# Side-chain swaps in a minibinder against a Caenorhabditis DUF4440 protein

A leucine on a loop of the target, a DUF4440 domain-containing protein from Caenorhabditis, meets a cluster of hydrophobic side chains on this 67-residue minibinder. The site also takes in a helical stretch, neighbouring strands and loops, and a proline-rich tail.

Target sequence: MSKEEFQKIHDEMRALKTAGKHDEFAKKFAAKDAIFMGPLHDPCNAADAAKLAGSEKMAALVKSDFNVKIDDITQLGDVVIERCTITAKLPTGDKTGWSLAVWVKEGGAWKIRNSCTTFKAPIPQQ

Starting binder sequence: SVKRFTEEQIREEKAFKRFLFNLLDLEDLERFKRNAERSIEEASEDYKQYYEVQLYVLEELIREKSQ

The structures and every gain or loss in binding are computed, and none has been checked by experiment.

At the start, binder Leu20, Leu24 and Phe32 surround that leucine, target Leu40. Binder Phe16 and Phe19 lie against target Leu90, while the binder's N-terminal loop follows the target's tail from Pro122 to Gln126. Swaps always refer to the binder, and each mutant is compared with the parent sequence, meaning the best design up to that point.

## p.Lys3His + p.Glu13Leu + p.Phe16Pro + p.Phe19Ser

Swap in these four residues and the design ends up a far weaker binder in the prediction. It has no reliable pose. In the parent sequence, Glu13 forms a salt bridge with target Lys95, and both phenylalanines cover target Leu90. Losing the charge and the rings probably hurts, as may a proline within helix 1.

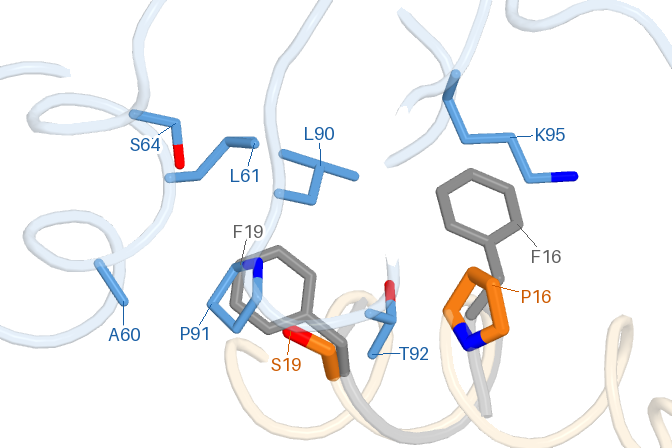
Binder p.Phe19Ser + p.Phe16Pro laid onto the parent pose near target Leu61, Leu90 and Lys95, with old side chains gray, new ones orange and target residues blue. Each close-up shows one of several predicted models, with close polar atoms joined by dashes; the text counts only contacts that most of the models share.

## p.Phe5Asp + p.Phe32Leu + p.Tyr50Phe

When these swaps enter the parent sequence, predicted binding declines sharply, and the mutant cannot be placed with confidence. Binder Phe5 normally rests on target Pro122, Ile123 and Pro124, a nonpolar surface that should suit aspartate poorly. The other swaps alter side chains touching target Leu40, Ala121 and Pro122, so the cause may be shared.

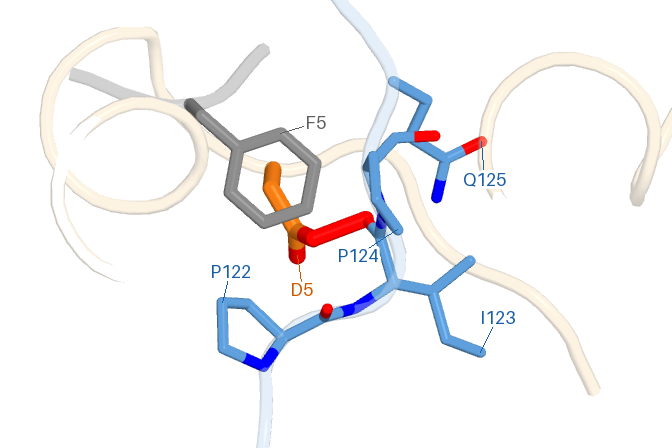
Binder p.Phe5Asp beside target Pro122, Ile123 and Pro124.

## p.Phe5Arg + p.Phe19Tyr + p.Leu20Tyr + p.Asp46Asn

Against the target, this mutant is predicted to perform far worse than the parent sequence. Its binding geometry is uncertain. Tyrosine may be too bulky where binder Leu20 meets target Leu40 and Phe119, and arginine replaces a ring that lay along the target's tail.

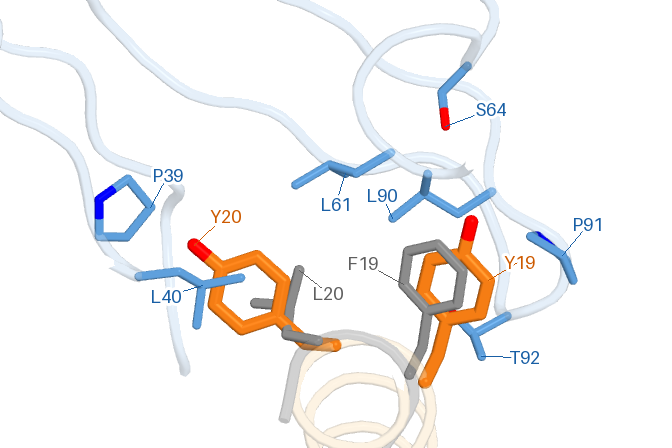
Binder p.Phe19Tyr + p.Leu20Tyr near target Leu40, Leu61 and Leu90.

## p.Glu13Asp + p.Phe16Leu + p.Leu20Val + p.Arg31Tyr

Make these swaps and the binder is expected to end up much weaker. No dependable complex emerges. Binder positions 13, 16 and 20 keep their general chemistry but shrink, perhaps falling short of target Lys95, Phe119 and Leu40. Tyrosine also cannot reproduce the salt bridge from binder Arg31 to target Asp42.

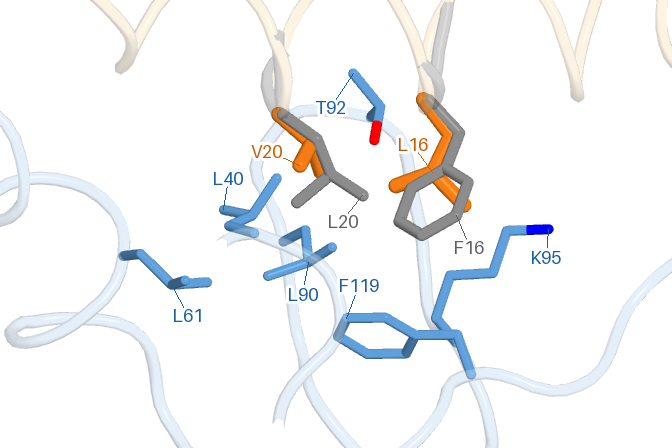
Binder p.Phe16Leu + p.Leu20Val overlaid on the parent pose, with target Leu40, Leu90 and Phe119.

## p.Lys3Ser + p.Phe5Leu + p.Glu13His

When this set is introduced, modelled binding declines and the pose becomes unclear. Smaller side chains at binder positions 3 and 5 would cover less of the tail around target Pro124, and histidine lacks the negative charge that paired with target Lys95.

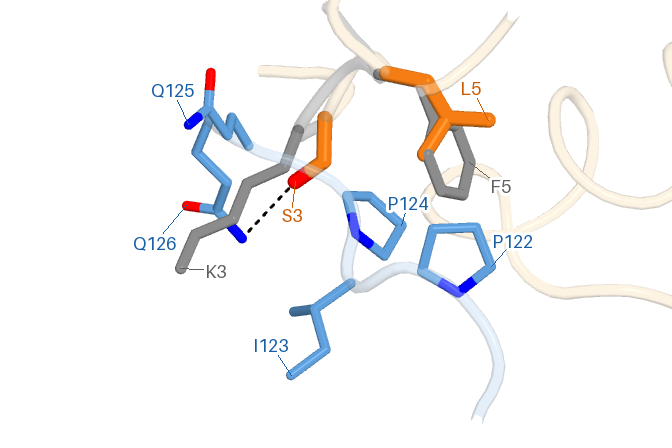
Binder p.Phe5Leu + p.Lys3Ser along target Pro122 to Gln126.

## p.Arg4Tyr + p.Ala15Val + p.Phe19Trp

Against the target, this mutant is predicted to perform better, and it becomes the parent sequence. Binder Trp19 meets the same target residues as phenylalanine did, including Leu61 and Leu90, and Val15 stays on target Thr92. Binder Tyr4 keeps a backbone hydrogen bond to target Gln125, though not to Gln126.

Larger side chains may fill the site more fully, but no single swap can take the credit. The gain comes despite loss of the salt bridge between binder Glu13 and target Lys95.

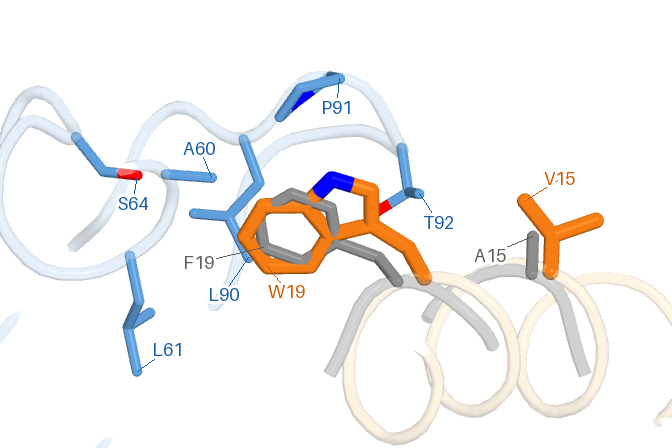
Binder p.Phe19Trp + p.Ala15Val with target Leu61, Leu90 and Thr92.

## p.Tyr47Trp

Swap in p.Tyr47Trp and the design ends up a stronger predicted binder, so the swap is carried forward. Both rings lie against target Pro124, and the broader indole plausibly covers the proline better.

Changes elsewhere may contribute. Binder Glu13 regains target Lys95, binder Glu12 reaches target Thr92, and binder Trp19 trades target Ala60, Pro91 and Thr92 for Phe66.

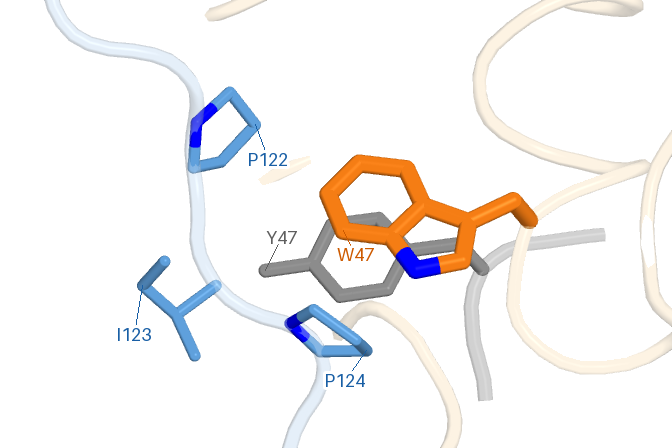
Binder p.Tyr47Trp beside target Pro122, Ile123 and Pro124.

## p.Tyr4Asn + p.Glu12Ser + p.Phe21His + p.Tyr50Arg

When these swaps go into the new parent sequence, computed binding falls steeply, leaving no trustworthy pose. Binder Phe21 had touched target Leu40, and binder Tyr50 had rested on target Pro122. More polar replacements probably suit both nonpolar patches less well.

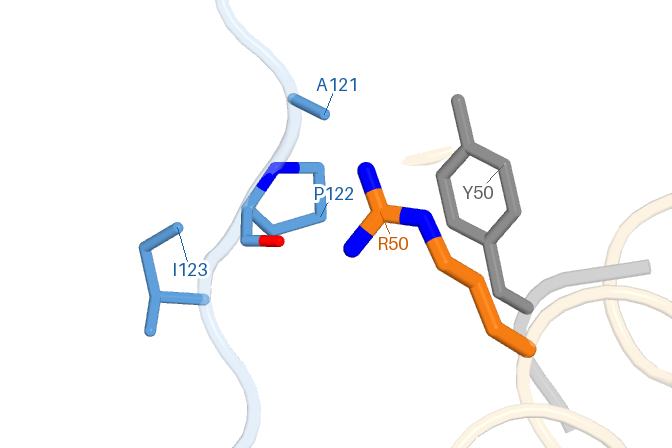
Binder p.Tyr50Arg placed on the parent pose near target Ala121, Pro122 and Ile123.

## p.Phe5Trp + p.Arg11Asn + p.Asn22Trp + p.Asp46Val

This mutant performs far worse against the target than the parent sequence in the prediction. Binder Trp5 keeps its proline contacts and adds a hydrogen bond to the backbone of target Pro122, while Trp22 finds no lasting partner. However, binder Trp47 leaves target Pro124, and binder Leu23 and Leu24 leave target Leu40. The lost packing seems to outweigh the new bond.

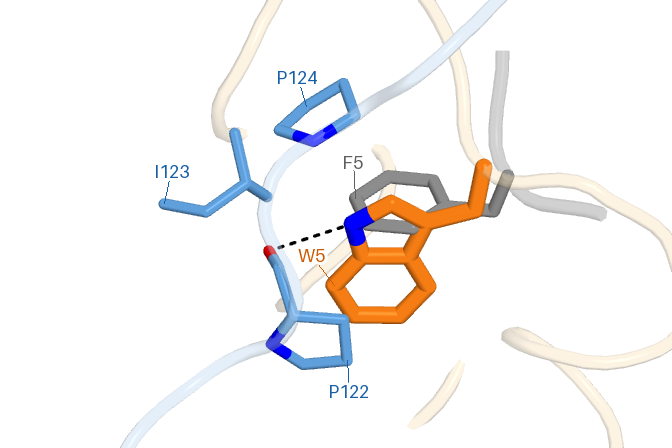
Binder p.Phe5Trp next to target Pro122, Ile123 and Pro124.

## p.Asp46Gln + p.Tyr56Ser + p.Lys65Arg

Swap in this trio and predicted binding ends up far weaker. Binder Gln46 settles against target Pro124, but binder Glu13 loses target Lys95 and binder Trp19 shifts off target Phe66. Binder position 56 has no consistent target contact before or after, so any harm from serine would be indirect, perhaps through the binder's own fold.

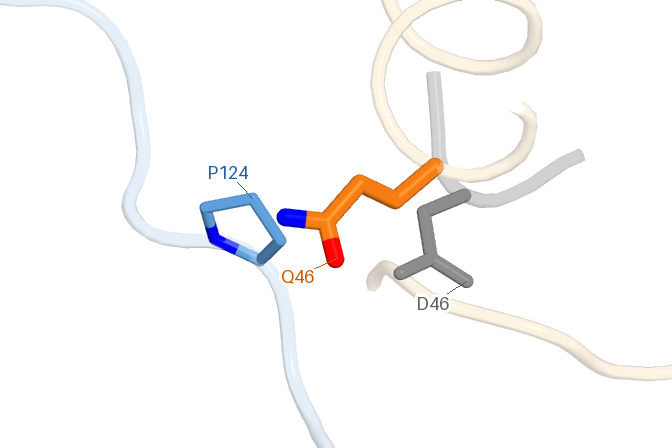
Binder p.Asp46Gln beside target Pro124.

## p.Leu23Lys + p.Arg31His + p.Tyr50Gln

When the parent sequence takes these swaps, predicted binding drops markedly. Binder Leu23 had nestled among target Leu40, Lys57, Met58 and Leu61, whereas lysine reaches only Glu56 and Lys57. Binder Gln50 gives up target Pro122 and merely grazes Ala121. A new hydrogen bond from binder His31 to target Asp42 apparently cannot repay the lost hydrophobic contact.

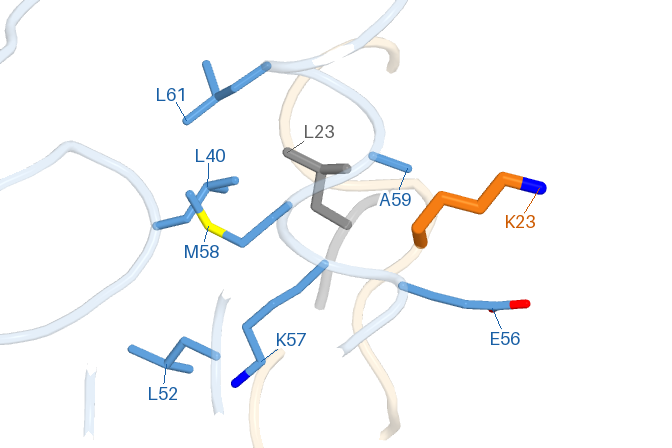
Binder p.Leu23Lys with target Leu40, Glu56, Lys57, Met58 and Leu61.

## p.Glu12Thr + p.Glu13Asn + p.Val15Ala + p.Leu24Met

Against the target, this mutant is computed to fare much worse than the parent sequence. Its placement is unresolved. Asparagine cannot form a salt bridge with target Lys95, and alanine offers less surface to target Leu90, Pro91 and Thr92, which together may loosen the binder's first helix from the site.

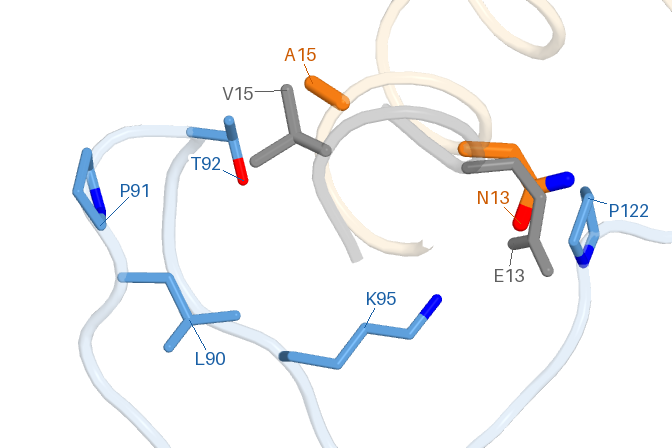
Binder p.Val15Ala + p.Glu13Asn near target Leu90, Thr92, Lys95 and Pro122.

## p.Thr6Gln + p.Val15Leu + p.Leu24Ile + p.Phe32Trp

Put in these four swaps and the modelled binder ends up far weaker, with no convincing docked arrangement. Binder Leu24 and Phe32 both touch target Leu40 in the parent sequence. Their replacements remain hydrophobic, so altered branching or extra bulk may be the problem.

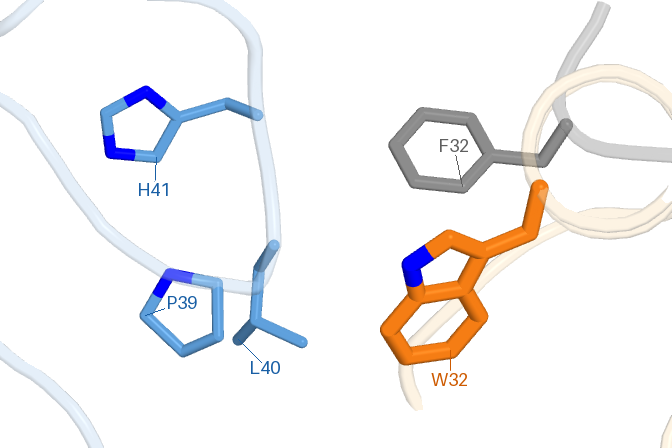
Binder p.Phe32Trp beside target Pro39, Leu40 and His41.

## p.Asp46Gln

When p.Asp46Gln is introduced alone, predicted binding declines. Glutamine lies against target Pro124, which aspartate only brushed, but binder Trp19 loses target Phe66 and Ala88. The local contact does not explain that shift. The milder outcome suggests that p.Tyr56Ser, p.Lys65Arg or both added to the loss when they accompanied this swap.

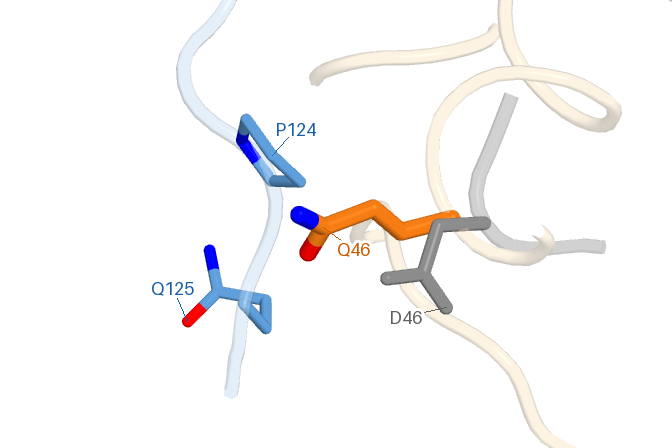
Binder p.Asp46Gln with target Pro124 and Gln125.

## p.Leu24Trp

Against the target, p.Leu24Trp is predicted to perform far worse than the parent sequence. Tryptophan keeps target Leu40 and also reaches Leu52, Lys57 and Met58. Meanwhile, binder Trp19 moves from target Phe66 and Ala88 toward Pro91 and Thr92. The large ring may wedge the binder out of position, at a cost greater than its added contacts are worth.

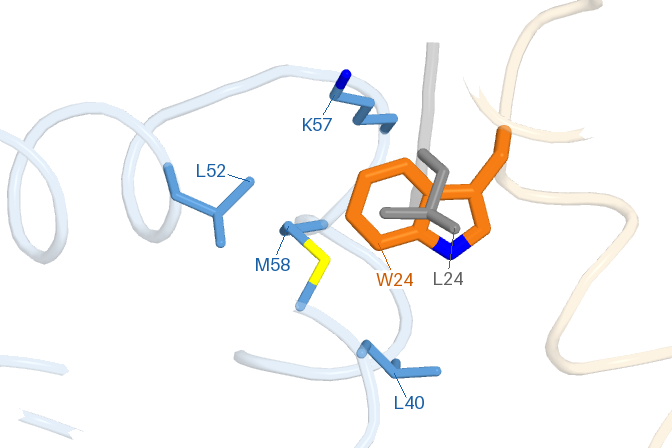
Binder p.Leu24Trp among target Leu40, Leu52, Lys57 and Met58.

## p.Val15Ala + p.Leu20Glu + p.Leu23Ile

Swap in these three and expected binding ends up much weaker. Binder Ala15 loses target Leu90 and Pro91, and binder Ile23 loses target Lys57 and Leu61. Binder Glu20 gives up target Pro39 and sets a charged side chain against Leu40, where shedding water is probably costly.

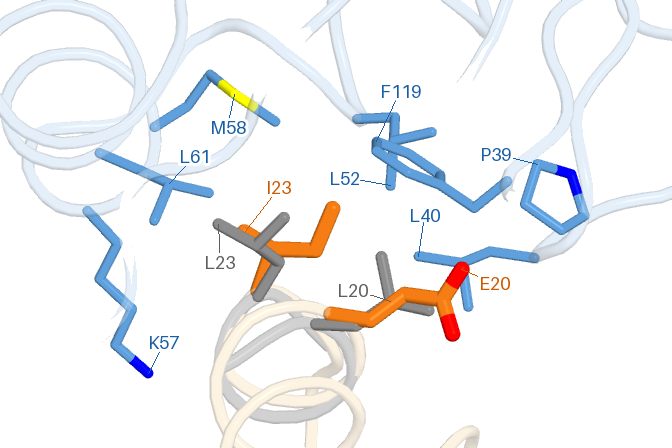
Binder p.Leu23Ile + p.Leu20Glu near target Pro39, Leu40, Met58 and Leu61.

## p.Glu13Ala + p.Phe16Met + p.Asp46Glu

When this combination is introduced, computed binding declines heavily and no pose can be assigned reliably. Alanine removes the charge facing target Lys95, and flexible methionine may be a poor substitute for a flat ring against target Leu90 and Phe119. Their separate effects are unknown.

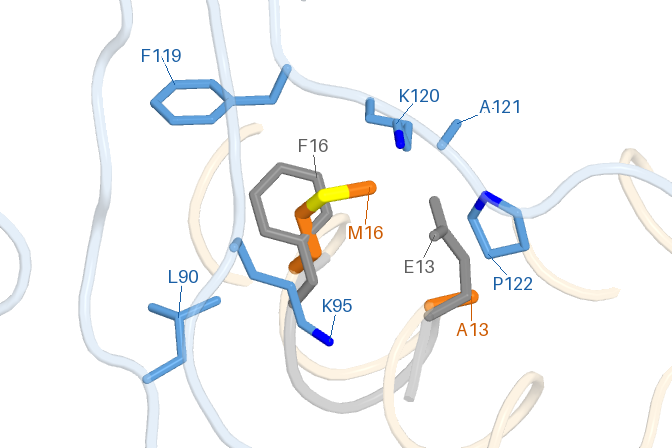
Binder p.Phe16Met + p.Glu13Ala with target Leu90, Lys95, Phe119 and Pro122.

## p.Arg18His + p.Lys33Arg + p.Asn35Arg + p.Lys65Arg

Against the target, this mutant is predicted to outperform the parent sequence, and all four swaps are kept. Binder Arg35 forms a salt bridge with target Asp42, where asparagine had no stable partner. That is a plausible source of the gain, although no mutant isolates it. Binder positions 18 and 33 still make no persistent target contact, and Arg65, like the lysine before it, sits near the positive charge of target Lys57.

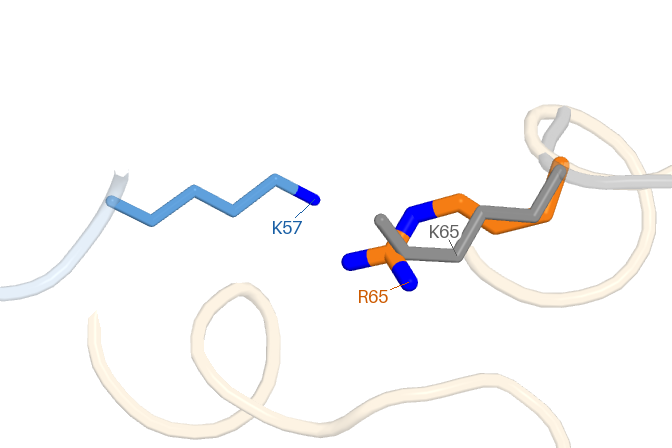
Binder p.Lys65Arg near target Lys57.

## The resulting design

The best design overall carries p.Arg4Tyr + p.Ala15Val + p.Arg18His + p.Phe19Trp + p.Lys33Arg + p.Asn35Arg + p.Tyr47Trp + p.Lys65Arg. It is predicted to bind far better than the starting binder, and its interface is modelled with confidence.

Final binder sequence: SVKYFTEEQIREEKVFKHWLFNLLDLEDLERFRRRAERSIEEASEDWKQYYEVQLYVLEELIRERSQ

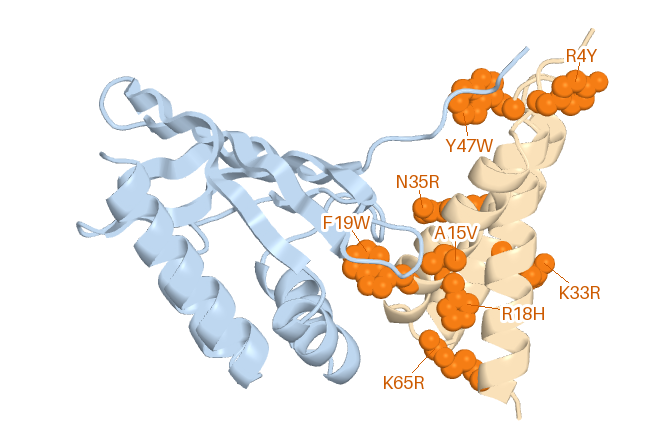
The whole final complex, with the target pale blue, the binder pale orange and side chains that differ from the start as orange spheres.

## What this target wants from a binder

The predictions favor a hydrophobic face on the binder's first helix: Val15 against target Pro91 and Thr92, Phe16 on target Leu90 and Phe119, and Trp19 reaching target Leu61, Phe66 and Ala88. Around target Leu40, they favor binder leucines at 20, 23 and 24 and phenylalanines at 21 and 32.

Along the target's proline-rich tail, the preferred binder side chains are aromatic: Phe5, Trp47 and Tyr50, beside a backbone hydrogen bond from position 4. Of the retained swaps, only p.Tyr47Trp is supported by a mutant of its own. Complementary charges flank the packing, with binder Glu13 facing target Lys95 and binder Arg35 facing target Asp42.

The predictions disfavor smaller or more polar side chains in these hydrophobic patches, though that evidence comes from combined swaps. Tryptophan at binder position 24 and glutamine at 46 are each disfavored alone. Both add local contact while Trp19 slips off target Phe66 and Ala88, so a new contact is best judged together with its effect on the rest of the interface.